The target is a bacterial DUF5615 domain-containing protein.

Target sequence: MNFFSDHDVYGQTIKFLHAHGHSVTRAQDVGLADAEDLEILRHATNHNLILLTRDSDFGILVFQQQEYSRGVIFLRVHPITLHAVHQQLLRVLAELTEAELYRSFITVESTRYRLRKLP

Starting minibinder: MSERERRRQEQTQRLLEIRAEIEERIRRTGSPRLRRQYKKFKELLAYVIIDDDNEEELARLERYASRPGQVDELRRFARRIRAVVDAQ

Co-folded model of the target and the binder:
Amino acid sequence: MNFFSDHDVYGQTIKFLHAHGHSVTRAQDVGLADAEDLEILRHATNHNLILLTRDSDFGILVFQQQEYSRGVIFLRVHPITLHAVHQQLLRVLAELTEAELYRSFITVESTRYRLRKLP
Amino acid sequence: MSERERRRQEQTQRLLEIRAEIEERIRRTGSPRLRRQYKKFKELLAYVIIDDDNEEELARLERYASRPGQVDELRRFARRIRAVVDAQ
């Protein structure tokens, strides 16, 4: 699948997704290195890309009903939990269909993932 | 929209209103210490807002508000947040 990441997603996560057959476009790769969260969200939406982020503020933007989204994967991750969170990310990608991913806000943690349907 | 979805959206709206009050505290305080407390509390509230199953996140928020040295208002916000979540 093709993902769009904000600038705070760890390089190790991008490498991990590439190693598992996915592609990731980063905000810095499209001239959005200094962009506000709203612009990043709109870019992902306009390009029909699922947003990868470590920033819970994207959830706030989505659920305020002001901003349309094609899907968000929110990684609750820091360096010591990378491996465990990456295993949960693999579960998300294996257990959910593309259609489900495109309609969900998914929170990925070290021991589980949870989803909420987008409006 | 289902009745469950409507109730969840109503809860989300009420929690966002509390979040806006916290943002005002962040803007108004001159204390770096209090600003850090309010910012962390806002982050914890975001997890309560975005998750459908938010009891664990709410408990984390409540524990943070109760730590020694926290401004008393955090506990008052936490009680309001709990009331919103429990009302559904």
């Amino acid at each position: 699948m093709n993902f769009f990441s904000d600038h705070d997603v760890y390089g190790q996560t991008i490498k991990f997704l590439h190693a598992h057959g996915h592609s990731v476009t980063r905000a810095q790769d499209v001239g959005l290195a200094d962009a506000e969260d709203l612009e990043i969200l709109r870019h992902a939406t306009n390009h029909n890309l699922i947003l990868l982020t470590r920033d819970s503020d994207f959830g706030i933007l989505v659920f305020q009903q002001q901003e349309y989204s094609r899907g968000v994967i929110f990684l609750r991750v820091h360096p010591i939990t990378l491996h465990a969170v990456h295993q949960q990310l693999l579960r998300v990608l294996a257990e959910l269909t593309e259609a489900e991913l495109y309609r969900s806000f998914i929170t990925v943690e070290s021991t589980r993932y949870r989803l909420r349907k987008l409006p | 929209m289902s009745e469950r979805e409507r109730r969840r959206q109503e809860q989300t709206q009420r929690l966002l209103e509390i979040r806006a009050e916290i943002e005002e505290r962040i803007r108004r305080t001159g204390s770096p210490r209090l600003r850090r407390q309010y910012k962390k509390f806002k982050e914890l509230l975001a997890y309560v807002i975005i998750d459908d199953d938010n009891e664990e996140e709410l408990a984390r928020l409540e524990r943070y508000a109760s730590r020694p040295g926290q401004v008393d208002e955090l506990r008052r916000f936490a009680r309001r947040i709990r009331a919103v979540v429990d009302a559904q």

All structures and outcomes here are model predictions, untested by experiment.

## Mutant 1

Problem: The starting design is the first reference. What do Y47R and I50Y, in its second helix, do together?

Solution: Predicted binding is far weaker. Binder Y47 lies against target F74 and R76, and I50 against G59, F63, F74 and F105. The mutant has no reliable pose. Arginine may repel R76, or tyrosine crowd the hydrophobic patch; their effects cannot be separated.

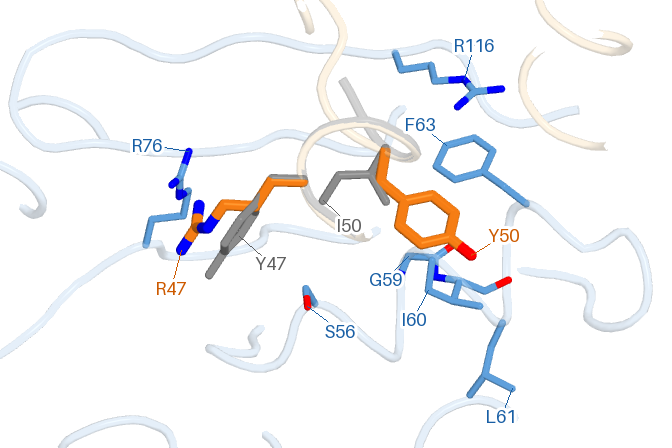
Y47R and I50Y, overlaid on the earlier pose near target F63 and R76, with old side chains gray, new ones orange and target residues blue. Dashes in these pictures mark polar contacts in a single prediction; the text goes by what most predictions agree on, which may be fewer bonds.

## Mutant 2

Problem: How does T12Y, in the first helix, fare?

Solution: It is expected to hurt greatly. Threonine hydrogen-bonds to target R116, whereas the mutant cannot be placed with confidence. Tyrosine also has a hydroxyl, but its long ring probably cannot fit the same way.

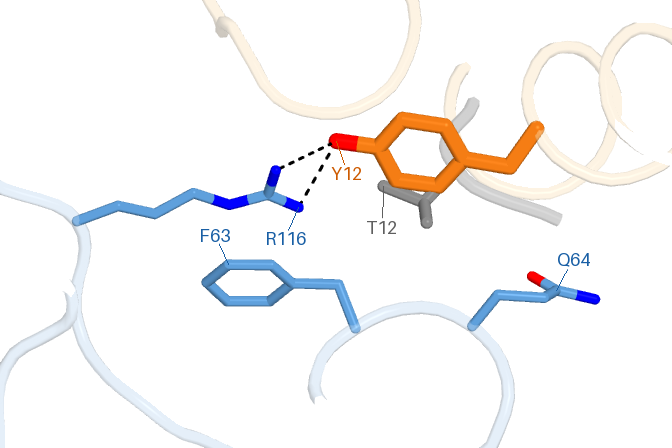
T12Y with target F63, Q64 and R116.

## Mutant 3

Problem: What follows from Q9E, one turn earlier?

Solution: The mutant is predicted to bind worse. Glutamine rests against target Q65; with glutamate, the pose becomes uncertain. The shapes are similar, so the added charge may be responsible.

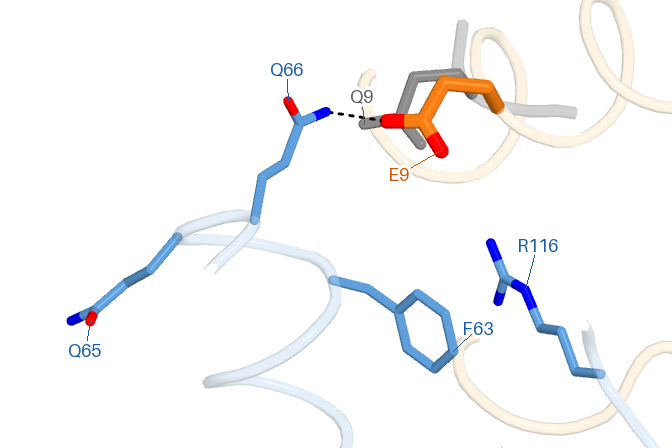
Q9E with target Q65 and Q66.

## Mutant 4

Problem: What about T12M, in the first helix?

Solution: Binding is less likely, by the model. Methionine lacks the hydroxyl that bonds to target R116, and no dependable pose emerges. Together with T12Y, this suggests a site suited to a small, polar residue.

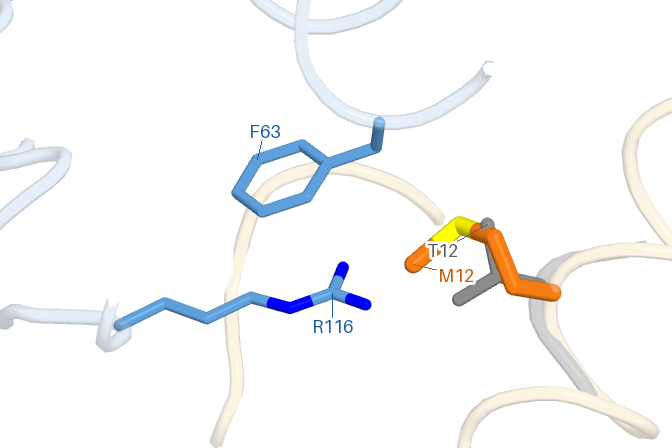
T12M, overlaid on the earlier pose, with target F63 and R116.

## Mutant 5

Problem: How does L16Q, further along that helix, compare?

Solution: Predicted binding is weaker. Leucine nestles against target I60 and Q64, and a polar amide probably fills that role poorly, though the mutant's placement is uncertain.

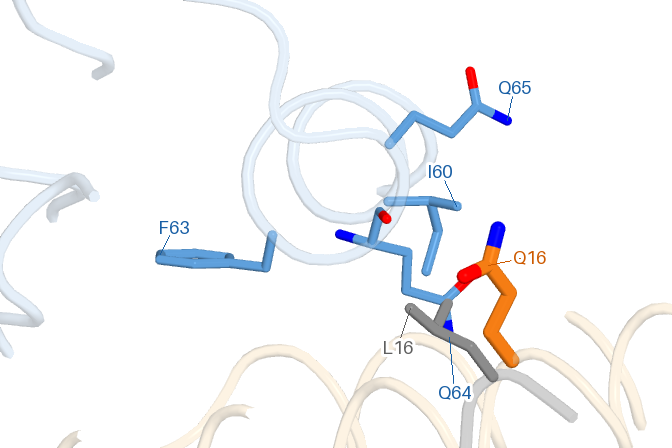
L16Q with target I60, F63 and Q64.

## Mutant 6

Problem: What does E57M do in the third helix?

Solution: It is expected to hurt. Binder E57 forms salt bridges with target R76 and R114, which apparently outweigh its closeness to acidic E109. Neutral methionine cannot form them, and the pose is unresolved.

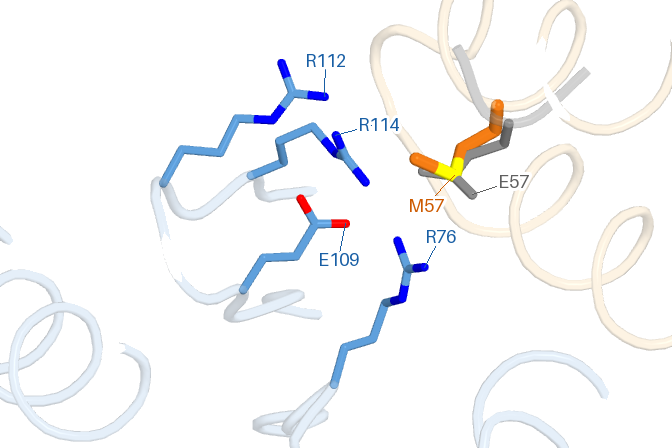
E57M with target R76, E109 and R114.

## Mutant 7

Problem: How does I50M, in the second helix, fare?

Solution: The mutant is predicted to bind better and becomes the reference. Methionine touches target G59, F63, F74 and F105 just as isoleucine does, while binder L16 loses contact with target I60. The contacts leave the gain unexplained, though a flexible, unbranched chain may fit the aromatic rings better.

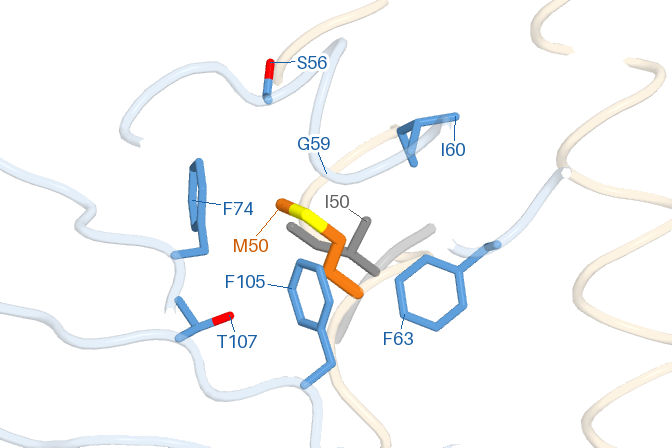
I50M with target G59, F63, F74 and F105.

## Mutant 8

Problem: What follows from D52G, in the loop after the second helix?

Solution: Predicted binding is stronger, so the change is kept. Aspartate's salt bridge to target R116 disappears and glycine only grazes that residue, but binder L16 now reaches target F63. A more pliable loop may let the helices settle better.

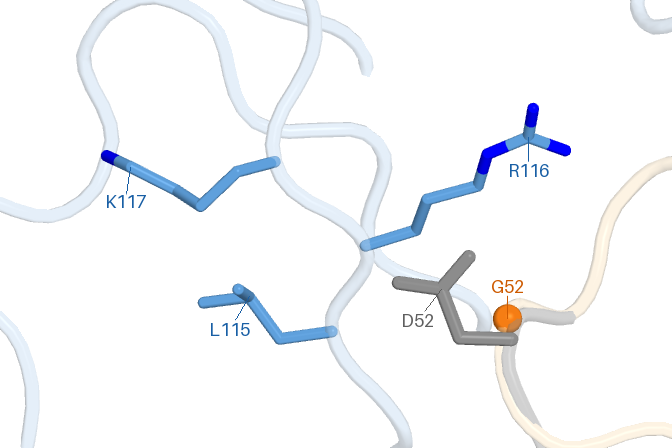
D52G with target L115, R116 and K117.

## Mutant 9

Problem: What does L16Q do in the first helix of this reference?

Solution: The mutant is far less likely to bind, by the model. Leucine now lies against target F63 and Q64, and glutamine again leaves the pose uncertain. The larger penalty may reflect the value of covering F63.

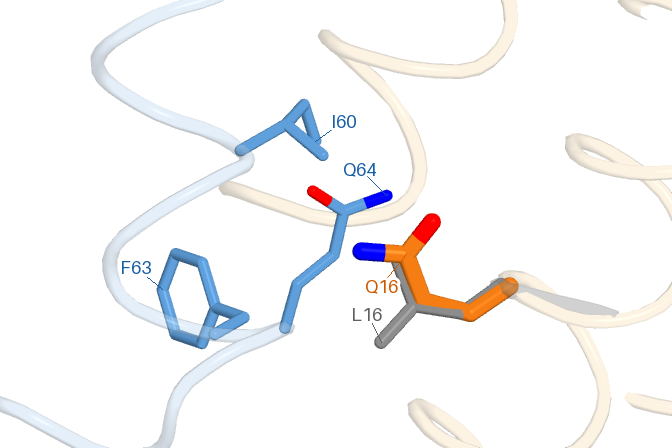
L16Q, overlaid on the earlier pose, with target I60, F63 and Q64.

## Mutant 10

Problem: How does R19K, in the first helix, compare?

Solution: It is predicted to bind much worse. Lysine keeps arginine's contact with target I60 but loses the salt bridge to D57. Binder L16 also leaves target F63, while binder D51 moves away from like-charged E109. Positive charge alone seems insufficient; arginine's reach and broad guanidinium group probably matter.

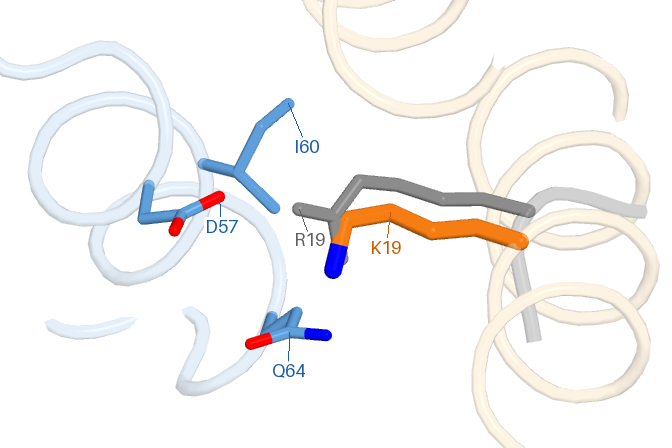
R19K with target D57 and I60.

## Mutant 11

Problem: What about R8G, early in the first helix?

Solution: This change is expected to hurt. Arginine lies against target R116 despite their shared charge, and glycine gives up nearly all that contact. Lost packing, or glycine's tendency to loosen helices, may outweigh the relief from repulsion.

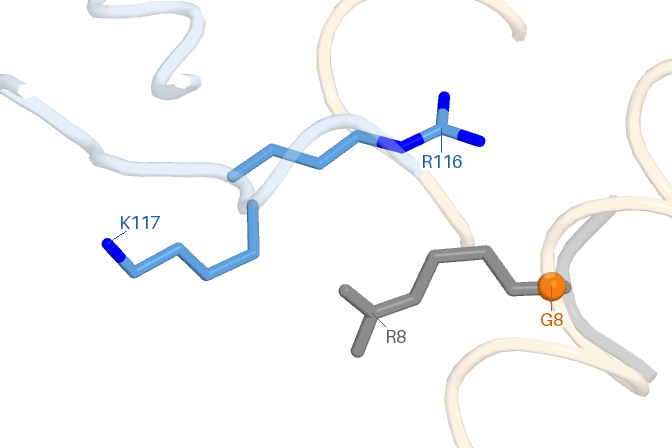
R8G with target R116 and K117.

## Mutant 12

Problem: What does L16H do in the same helix?

Solution: Predicted binding is much weaker. Leucine's fit against target F63 and Q64 gives way to an unreliable pose. Like glutamine, histidine is probably too polar for this spot.

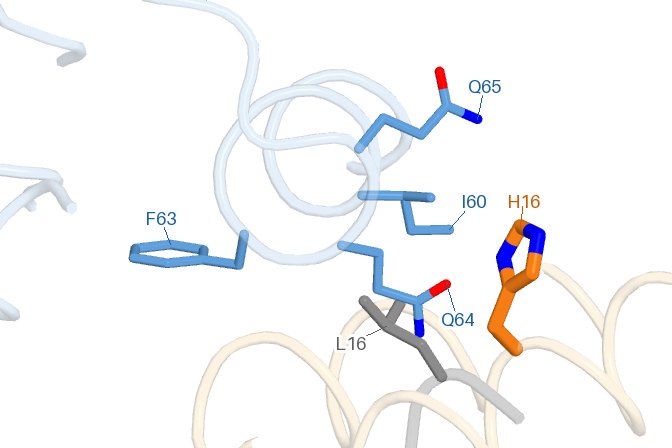
L16H with target I60, F63 and Q64.

## Mutant 13

Problem: How do D51V, in the loop, and nearby N54L fare together?

Solution: Predicted binding is about unchanged, so the reference stays. Valine rests against target T107 and R114, giving up aspartate's hydrogen bond and salt bridge to them but escaping repulsion from E109. Binder position 54 makes no lasting target contact either way. Binder E56 gains a salt bridge to R114, and L16 loses target F63, so gains and losses may cancel.

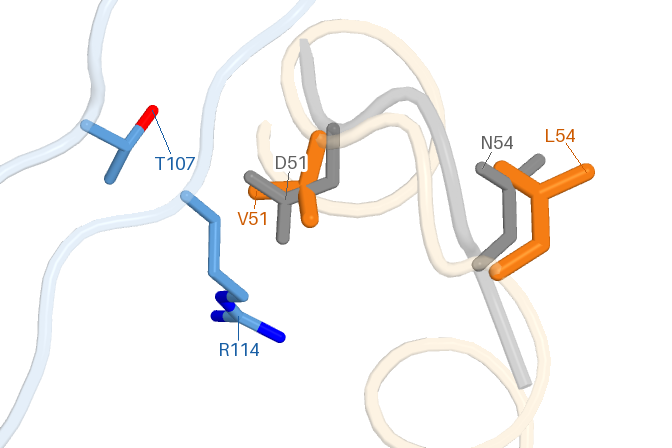
D51V and N54L with target T107 and R114.

## Mutant 14

Problem: What happens when the loop change D51V comes with E23V, in the first helix?

Solution: The mutant is more likely to bind, by the model, and becomes the reference. Valine at 51 again trades polar interactions for packing against target T107 and R114. Binder E57 now also lies against R114, and L16 keeps target F63. Position 23 has no consistent target contact before or after. Neither change is tried alone, so the credit belongs to the pair.

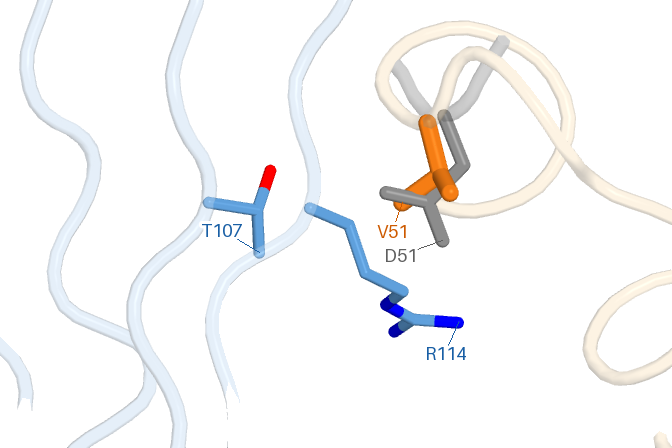
D51V with target T107 and R114.

## Mutant 15

Problem: How does A46M, in the second helix, compare?

Solution: It is expected to hurt badly. Methionine keeps alanine's contact with target I60 and adds G59, while binder M50 reaches target S56. However, binder K42 loses its salt bridge to target D57, I49 leaves target I60, and binder E57 stops packing against R114. The larger side chain probably wedges the surfaces apart.

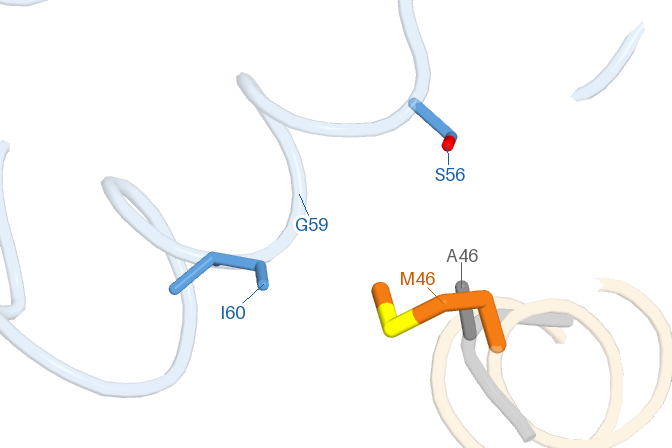
A46M with target S56, G59 and I60.

## Mutant 16

Problem: What do R19L and E57D, in the first and third helices, do together?

Solution: The mutant is predicted to bind worse. Leucine still touches target I60 but cannot form a salt bridge with target D57. The shorter aspartate keeps the bridges to target R76 and R114 and stays near E109, but no longer packs against R114. Either loss could contribute.

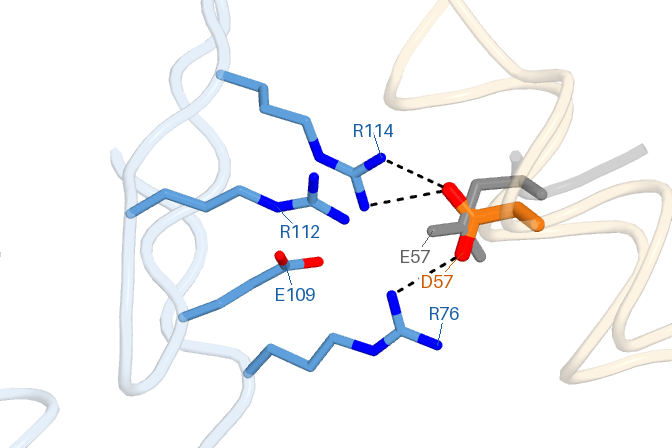
E57D with target R76, E109 and R114.

## What the predictions favor

Mutant 14, carrying E23V, I50M, D51V and D52G, is the best design. It has a confidently modelled interface and is predicted to bind far better than the start.

Final sequence: MSERERRRQEQTQRLLEIRAEIVERIRRTGSPRLRRQYKKFKELLAYVIMVGDNEEELARLERYASRPGQVDELRRFARRIRAVVDAQ

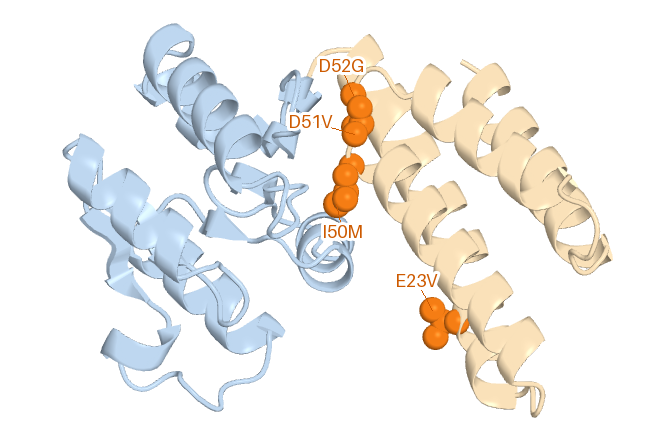
The whole final complex, with the target pale blue, the binder pale orange and the changed side chains as orange spheres.

The predictions favor close hydrophobic packing on the target's I60, F63, F74 and F105. The binder supplies leucine at 16, a small alanine at 46, tyrosine at 47, isoleucine at 49 and a flexible methionine at 50. In its loop, glycine is favored at 52, and valine at 51 is favored when paired with V23.

Around this core, binder R19 and K42 pair with target D57, binder E57 with target R76 and R114, and binder E56 with target R112. Target R116 takes hydrogen bonds from binder T12 and the I49 backbone, with R8 alongside.

The model argues against extra bulk at binder positions 12 and 46, polar residues at 16, glycine at 8, glutamate at 9, and Y47R combined with I50Y. It also disfavors losing the arginine at 19 or the negative charge at 57.